# Substitutions in a minibinder against a bacterial aspartate dehydrogenase

Target sequence, from a bacterial aspartate dehydrogenase and possibly a single domain of it: MFGKKTVQKASYDKENQIPILKCSICNGERVAGFKNIHTGKFEEVMFIKTERDLEEFKAKYGVETIGKEY

Starting design, a 92-residue helical minibinder: SLQRRRELQTAINKIQQIAKRAGLSQQTRRDARQLKRKARQRDYRQAMELIRRIHKQVYRAEKRDPGSEDLKLIYRQIIYAFSLADNLEANQ

Computed backbone of the complex, before any changes:
């Protein structure tokens, strides 16, 4: 009668993408995601309301360094 | 934007230093030198292309040598440099 522990881990296409935190100057909204370095397409993954949200994103995807875009 | 240009040059200098220290290919080291020139010329489109080339070589090197601290450090600088160059291109 024991549930499995759930480990929230995911991966991304490190060959073609880099992690980016998009920061809106107008309203302060932040979205963490991945930018394709060849096409420029940004995949929105997680809205970031707090620094804890950002650390959760980094831990989930194994991201140590995130670029910033405004 | 002067601060962002300075930050870009700092990241590029570190890419050059680490590429040499890690023994990355001569082509990668030449690309890093050309990247420095293109960034100084404010040719951020070409700088981004050179960063893509370097990123590809670092990705391949990491597959062969997982856990290399030098490759982790150069990856950090690649992320910073691409983000900075992309921003500078958009605001030029």
């Amino acid at each position: 009668m024991f549930g499995k522990k759930t480990v929230q881990k995911a991966s991304y296409d490190k060959e073609n993408q880099i992690p980016i935190l998009k920061c809106s100057i107008c309203n302060g909204e932040r979205v963490a995601g991945f930018k394709n370095i060849h096409t420029g397409k940004f995949e929105e993954v997680m809205f970031i309301k707090t620094e804890r949200d950002l650390e959760e994103f980094k831990a989930k995807y194994g991201v140590e360094t995130i670029g910033k875009e405004y | 934007s002067l601060q962002r240009r300075r930050e870009l040059q700092t990241a590029i200098n570190k890419i050059q230093q680490i590429a040499k220290r890690a023994g990355l290919s001569q082509q990668t080291r030449r690309d890093a030198r050309q990247l420095k020139r293109k960034a100084r010329q404010r040719d951020y489109r070409q700088a981004m292309e050179l960063i893509r080339r370097i990123h590809k070589q670092v990705y391949r090197a990491e597959k062969r040598d997982p856990g290399s601290e030098d490759l982790k450090l150069i990856y950090r600088q690649i992320i910073y440099a691409f983000s900075l160059a992309d921003n500078l291109e958009a605001n030029q």

The site on the target combined strands and loops. Its residues Ile18, Pro19, Ile20 and Ile37 offered hydrophobic surface, one loop carried the charged Lys14 and Glu15, and the stretch from Glu64 to Tyr70 supplied further polar groups. The binder faced this site mainly with helices 3 and 4.

Each trial altered the working design, meaning the best design up to that point, and was compared with it. All structures and binding outcomes here were computational predictions, and none was measured.

## Trial 1: Y59N

The binder's Tyr59, on helix 3, lay against the target's Lys14 and Glu15. With asparagine in its place, predicted affinity was far lower, and the starting design was retained. The variant could not be placed on the target with confidence. A tyrosine ring can cover the hydrocarbon stems of charged side chains, and the short, polar asparagine probably could not do the same.

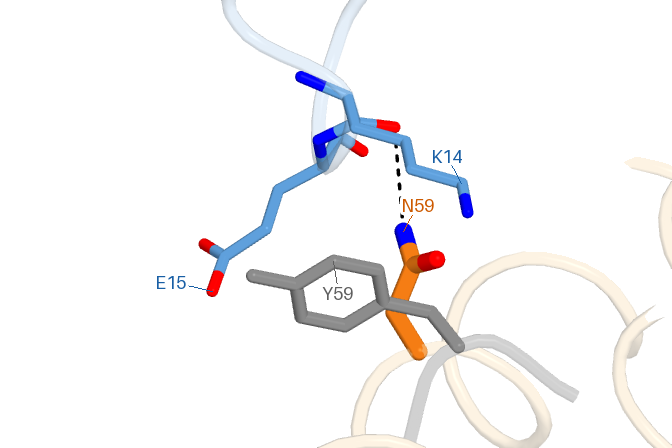
Y59N beside the target's Lys14 and Glu15, with the old side chain in gray, the new one in orange and target residues in blue. Each close-up shows one of several predicted models, with close polar atoms joined by dashes; the text goes by what most predictions agree on, which may be fewer bonds.

## Trial 2: I18L and S83A

The binder's Ile18, on helix 1, had no consistent target contact, while its Ser83, on helix 4, grazed the target's Ile18, Ile20, Gly67 and Lys68. Changing them to leucine and alanine was expected to enhance affinity, and both entered the working design.

Leu18 still made no lasting contact, and Ala83 lightly touched the target's Ile20, Gly67 and Lys68. Elsewhere, the binder's Lys72 gained a salt bridge to the target's Glu64. Alanine favors helices and avoids burying a hydroxyl, which may have helped, but neither substitution was tested alone.

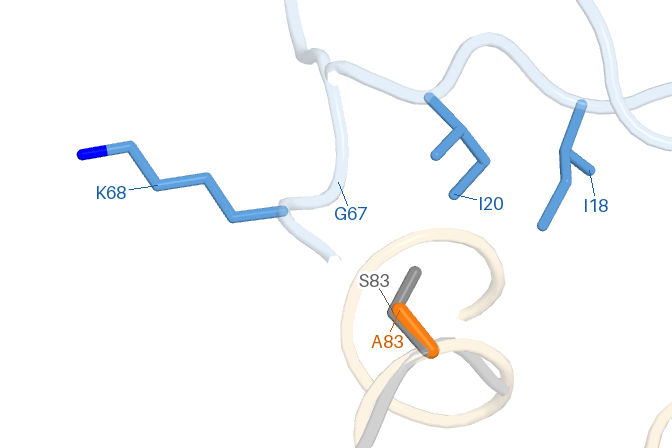
S83A with the target's Ile18, Ile20, Gly67 and Lys68.

## Trial 3: R76N

Asparagine replaced Arg76 on binder helix 4, which rested against the target's Thr65 and hydrogen-bonded to it. The substitution was predicted to be beneficial and was carried forward.

Asn76 kept both interactions and added a hydrogen bond to the target's Glu64, while the binder's Ile79 gained contact with the target's Ile66. A compact amide may have fitted these nearby polar groups better than a long, flexible arginine.

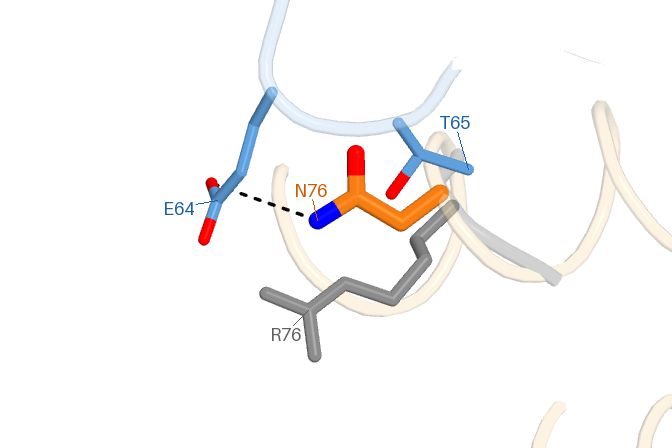
R76N with the target's Glu64 and Thr65.

## Trial 4: H55I

His55, on binder helix 3, hydrogen-bonded to the backbone of the target's Lys14 and touched its Glu15 and Ile37. Isoleucine here was expected to reduce affinity, so histidine stayed.

Ile55 retained only the Glu15 contact, and the binder's Tyr80 lost touch with the target's Thr65. An isoleucine side chain cannot form hydrogen bonds, and its branched shape probably substituted poorly for the flat ring.

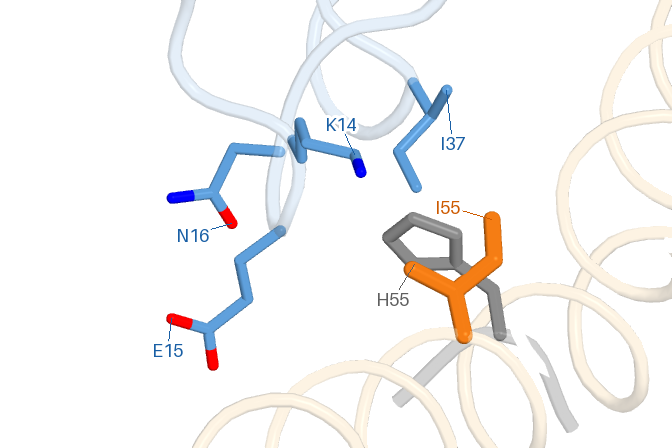
H55I among the target's Lys14, Glu15, Asn16 and Ile37.

## Trial 5: Y59K and I79A

Lysine replaced the binder's Tyr59, next to the target's Lys14 and Glu15. Alanine replaced Ile79 on helix 4, which nestled against the target's Ile18, Pro19, Thr65 and Ile66. The pair was far inferior by the score and was dropped.

No reliable binding arrangement emerged. Losing both an aromatic ring and a central hydrophobic side chain plausibly weakened the hold of both helices, though this trial could not apportion the damage.

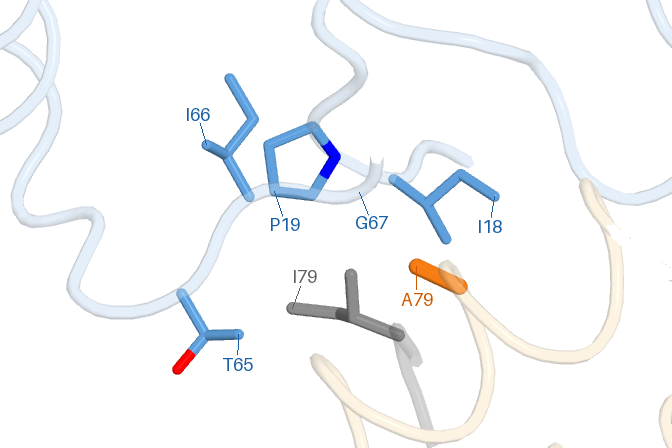
I79A with the target's Ile18, Pro19, Thr65, Ile66 and Gly67.

## Trial 6: Y75L

In the working design, Tyr75 on helix 4 hydrogen-bonded to the target's Tyr12 and leaned on its Lys14. Leucine at this position was expected to hurt and was not adopted.

Leu75 had no stable contact with the target. The binder also lost the salt bridge from Glu62 to the target's Lys14 and the contact from Tyr80 to the target's Thr65. Tyrosine's reach and hydroxyl seem to have mattered more than hydrophobicity alone.

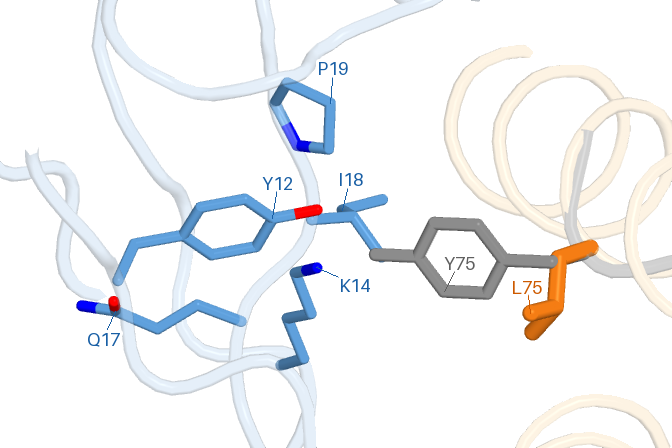
Y75L near the target's Tyr12, Lys14, Gln17, Ile18 and Pro19.

## Trial 7: R52F

Arg52, on binder helix 3, lay along the target's Ile37 and hydrogen-bonded to its backbone. Predicted affinity was lower with phenylalanine, and the working design kept arginine.

Phe52 touched the target's Ile37 and His38 but lacked the hydrogen bond. Contacts with the target's Glu15 shifted too: the binder's His55 traded packing for a bond to its backbone, and Lys56 gained packing and a salt bridge. These additions apparently did not repay what was lost, so a longer set of contacts need not mean a better interface.

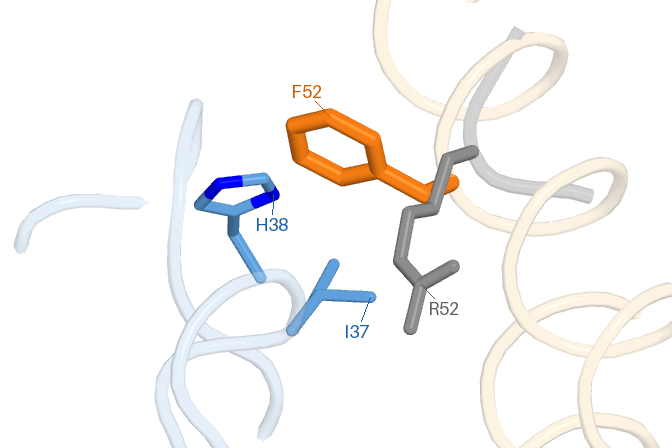
R52F beside the target's Ile37 and His38.

## Trial 8: E62M

Methionine replaced Glu62 on binder helix 3, the salt-bridge partner of the target's Lys14. This was predicted to be deleterious and was set aside. Met62 found no regular partner on the target. The likely cost was the missing negative charge opposite the lysine's amino group.

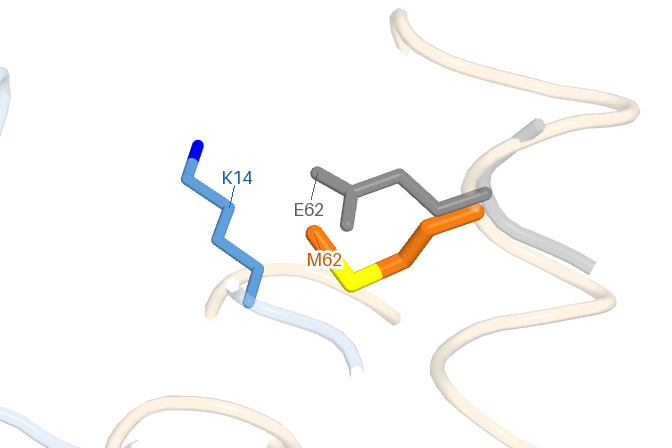
E62M with the target's Lys14.

## Trial 9: N87D

Asn87, near the end of binder helix 4, had no persistent contact with the target. Swapping it for aspartate raised predicted affinity, and the substitution joined the working design.

Asp87 sat against the target's Glu69 and hydrogen-bonded to the backbone of its Tyr70. A carboxylate is a good acceptor for a backbone NH, which may have outweighed any repulsion from the neighboring glutamate.

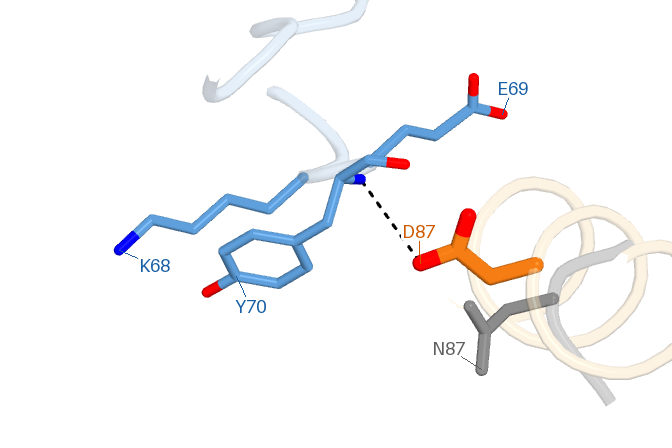
N87D alongside the target's Lys68, Glu69 and Tyr70.

## Trial 10: Y59K

Lysine again replaced the binder's Tyr59, which covered the target's Lys14 and Glu15, this time as the only substitution. It was expected to reduce affinity sharply and was discarded.

The variant's position on the target was uncertain, so this substitution could disrupt the modelled complex without I79A. Repulsion from Lys14 may have contributed, but neutral asparagine had fared similarly, making loss of the ring the simpler explanation.

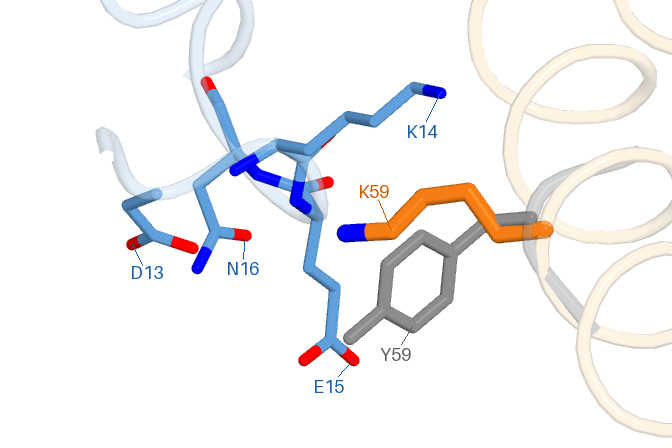
Y59K laid onto the earlier design's pose, with the target's Asp13, Lys14, Glu15 and Asn16.

## Trial 11: A83G

By now the binder's Ala83 rested on the target's Gly67. Removing its methyl group to give glycine was predicted to be strongly deleterious, and alanine remained.

Gly83 only brushed the target's Ile20, Lys68 and Glu69. The binder's Asp87 lost its packing against Glu69, although Lys72 gained some against the target's Glu64. Glycine probably left a gap and made this part of helix 4 less stable.

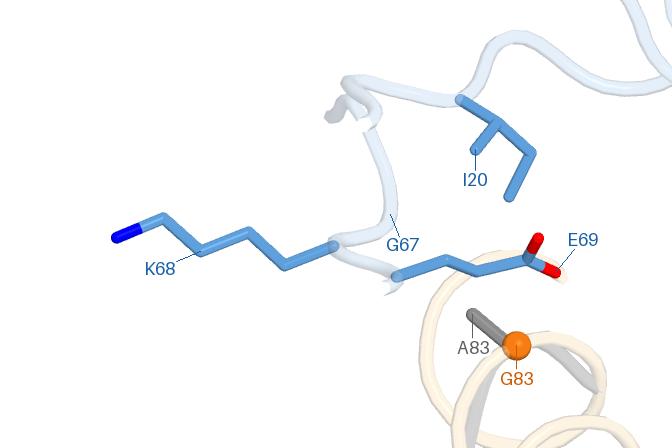
A83G with the target's Ile20, Gly67, Lys68 and Glu69.

## Trial 12: I79Y and D86L

Tyrosine replaced the binder's Ile79, seated among the target's Ile18, Pro19, Thr65 and Ile66. Leucine replaced Asp86, also on helix 4, which formed a salt bridge with the target's Lys35 while lying near the like-charged Glu69. Predicted affinity fell steeply, and neither substitution was kept.

There was no trustworthy model of the complex to inspect. Tyrosine may have been too bulky, the salt bridge may have been missed, or both.

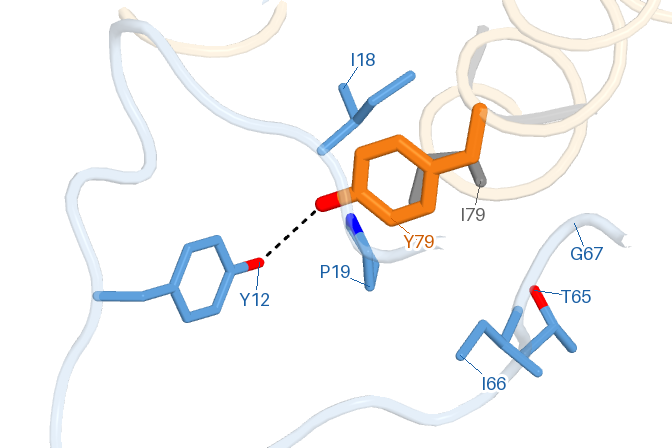
I79Y among the target's Tyr12, Ile18, Pro19, Thr65, Ile66 and Gly67.

## Trial 13: D87Y

The binder's Asp87, which touched the target's Glu69 and bonded to the backbone of its Tyr70, became tyrosine. The variant was inferior by the score, leaving the working design unchanged.

Like the original asparagine, Tyr87 made no sustained target contact. Neither an amide of similar size nor a large ring matched aspartate, suggesting that the carboxylate was the useful feature.

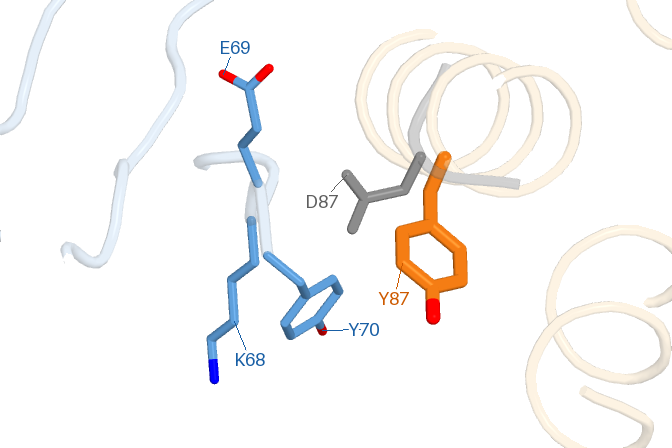
D87Y alongside the target's Lys68, Glu69 and Tyr70.

## Trial 14: A83W

Tryptophan took the place of the binder's Ala83, opposite the target's Gly67. This was expected to hurt greatly and was not carried forward.

Trp83 contacted the target's Ile20, Gly67 and Lys68 and hydrogen-bonded to the Lys68 backbone. However, the binder's Arg4, Lys72 and Ile79 lost their respective interactions with the target's Tyr70, Glu64 and Ile66. The large ring probably wedged the helix out of position. Together with the glycine result, this pointed to a narrow size preference.

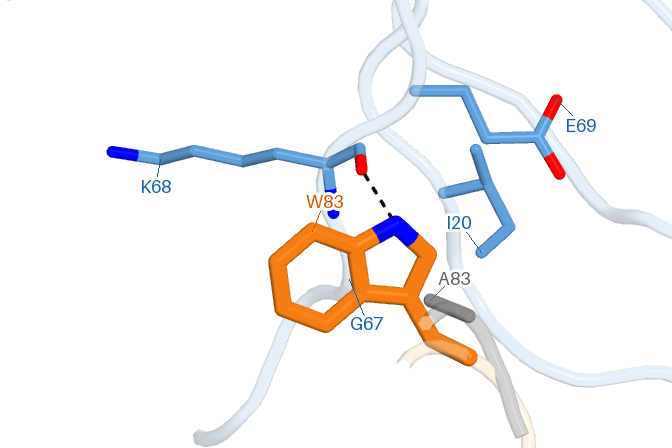
A83W with the target's Ile20, Gly67, Lys68 and Glu69.

## Trial 15: N76K

The binder's Asn76 hydrogen-bonded to the target's Glu64 and Thr65 and lay against the latter. Lysine here was predicted to be roughly neutral, and the working design kept asparagine.

Lys76 still touched Thr65, but the hydrogen bonds disappeared, as did the salt bridge from the binder's Lys72 to Glu64. The contacts did not explain why these losses cost so little.

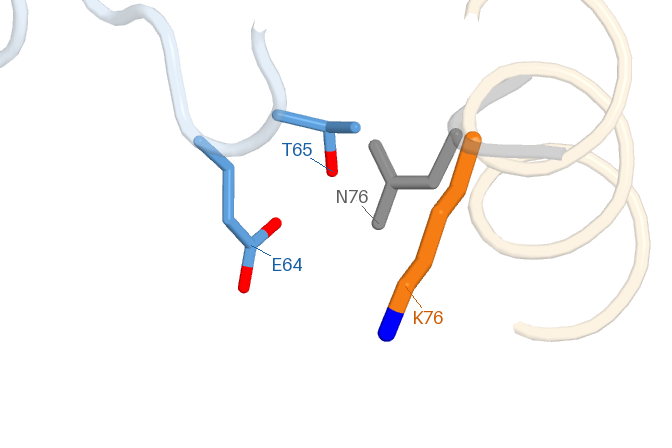
N76K with the target's Glu64 and Thr65.

## Trial 16: R4L and I79W

Arg4, on binder helix 1, touched the target's Tyr70 and became leucine. The binder's Ile79, against the target's Ile18, Pro19, Thr65 and Ile66, became tryptophan. Together they gave much lower predicted affinity and were rejected.

The modelling did not settle on a convincing complex. Crowding at position 79 was a plausible cause, but the effect of losing Arg4 could not be separated from it.

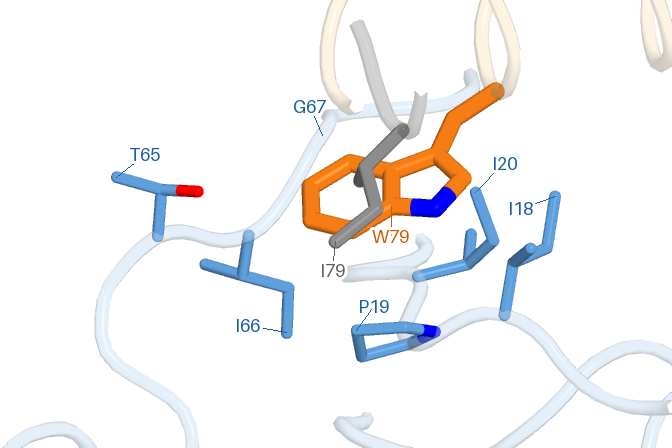
I79W among the target's Ile18, Pro19, Ile20, Thr65, Ile66 and Gly67.

## Trial 17: F82V

Phe82, on binder helix 4, spanned the target's Ile18 and Ile37. Valine was expected to reduce affinity, so phenylalanine was retained.

Val82 touched the same residues, so the contact partners alone did not account for the result. The smaller side chain may have buried less hydrophobic surface, and its branching is also less suited to a helix.

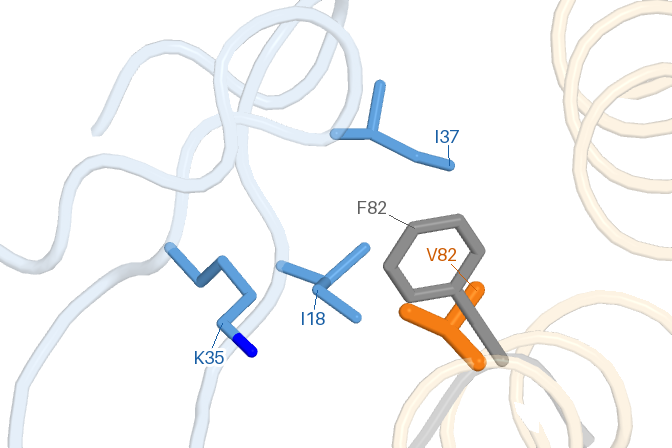
F82V near the target's Ile18, Lys35 and Ile37.

## The final design: I18L, R76N, S83A and N87D

The best design overall came from trial 9 and carried these four substitutions. Its predicted affinity was far higher than that of the starting design, and its interface was modelled with confidence.

Final sequence: SLQRRRELQTAINKIQQLAKRAGLSQQTRRDARQLKRKARQRDYRQAMELIRRIHKQVYRAEKRDPGSEDLKLIYNQIIYAFALADDLEANQ

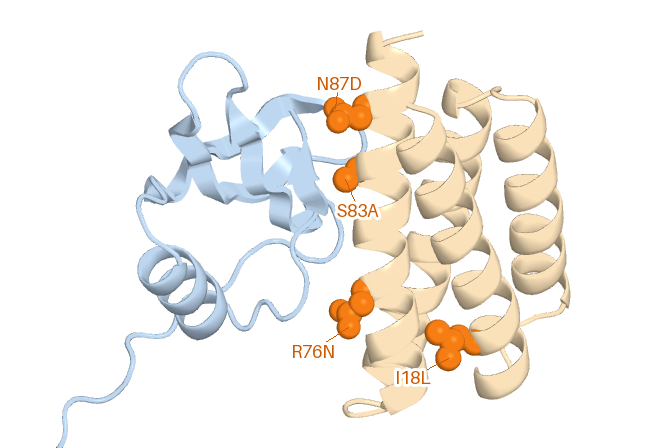
The final complex, with the target in pale blue, the binder in pale orange and the side chains that differ from the start as orange spheres.

## What this target wants from a binder

On binder helix 3, the predictions favored keeping the side chains that met the target's Lys14, Glu15 and Ile37. Tyr59 mattered most, apparently for its broad ring. Arg52 and His55 supplied hydrogen bonds to the target's backbone, and Glu62 supplied a negative charge for Lys14. Hydrophobic replacements at those three polar positions each lowered predicted affinity.

On helix 4, they favored the long, hydrogen-bonding Tyr75, a large hydrophobic side chain at 82, and alanine at 83 against the target's Gly67. Ile79 appeared central to the hydrophobic contact, although it was only ever changed alongside another residue, as was Asp86 with its salt bridge to the target's Lys35. Aspartate was preferred at 87, where it reached the backbone of the target's Tyr70. Position 76 was more tolerant, with asparagine ahead of arginine and lysine about level with asparagine.

The predictions argued against replacing the aromatic rings at binder positions 59, 75 and 82 with smaller side chains, trading polar contacts for hydrophobic ones, and putting either glycine or a bulky ring at 83.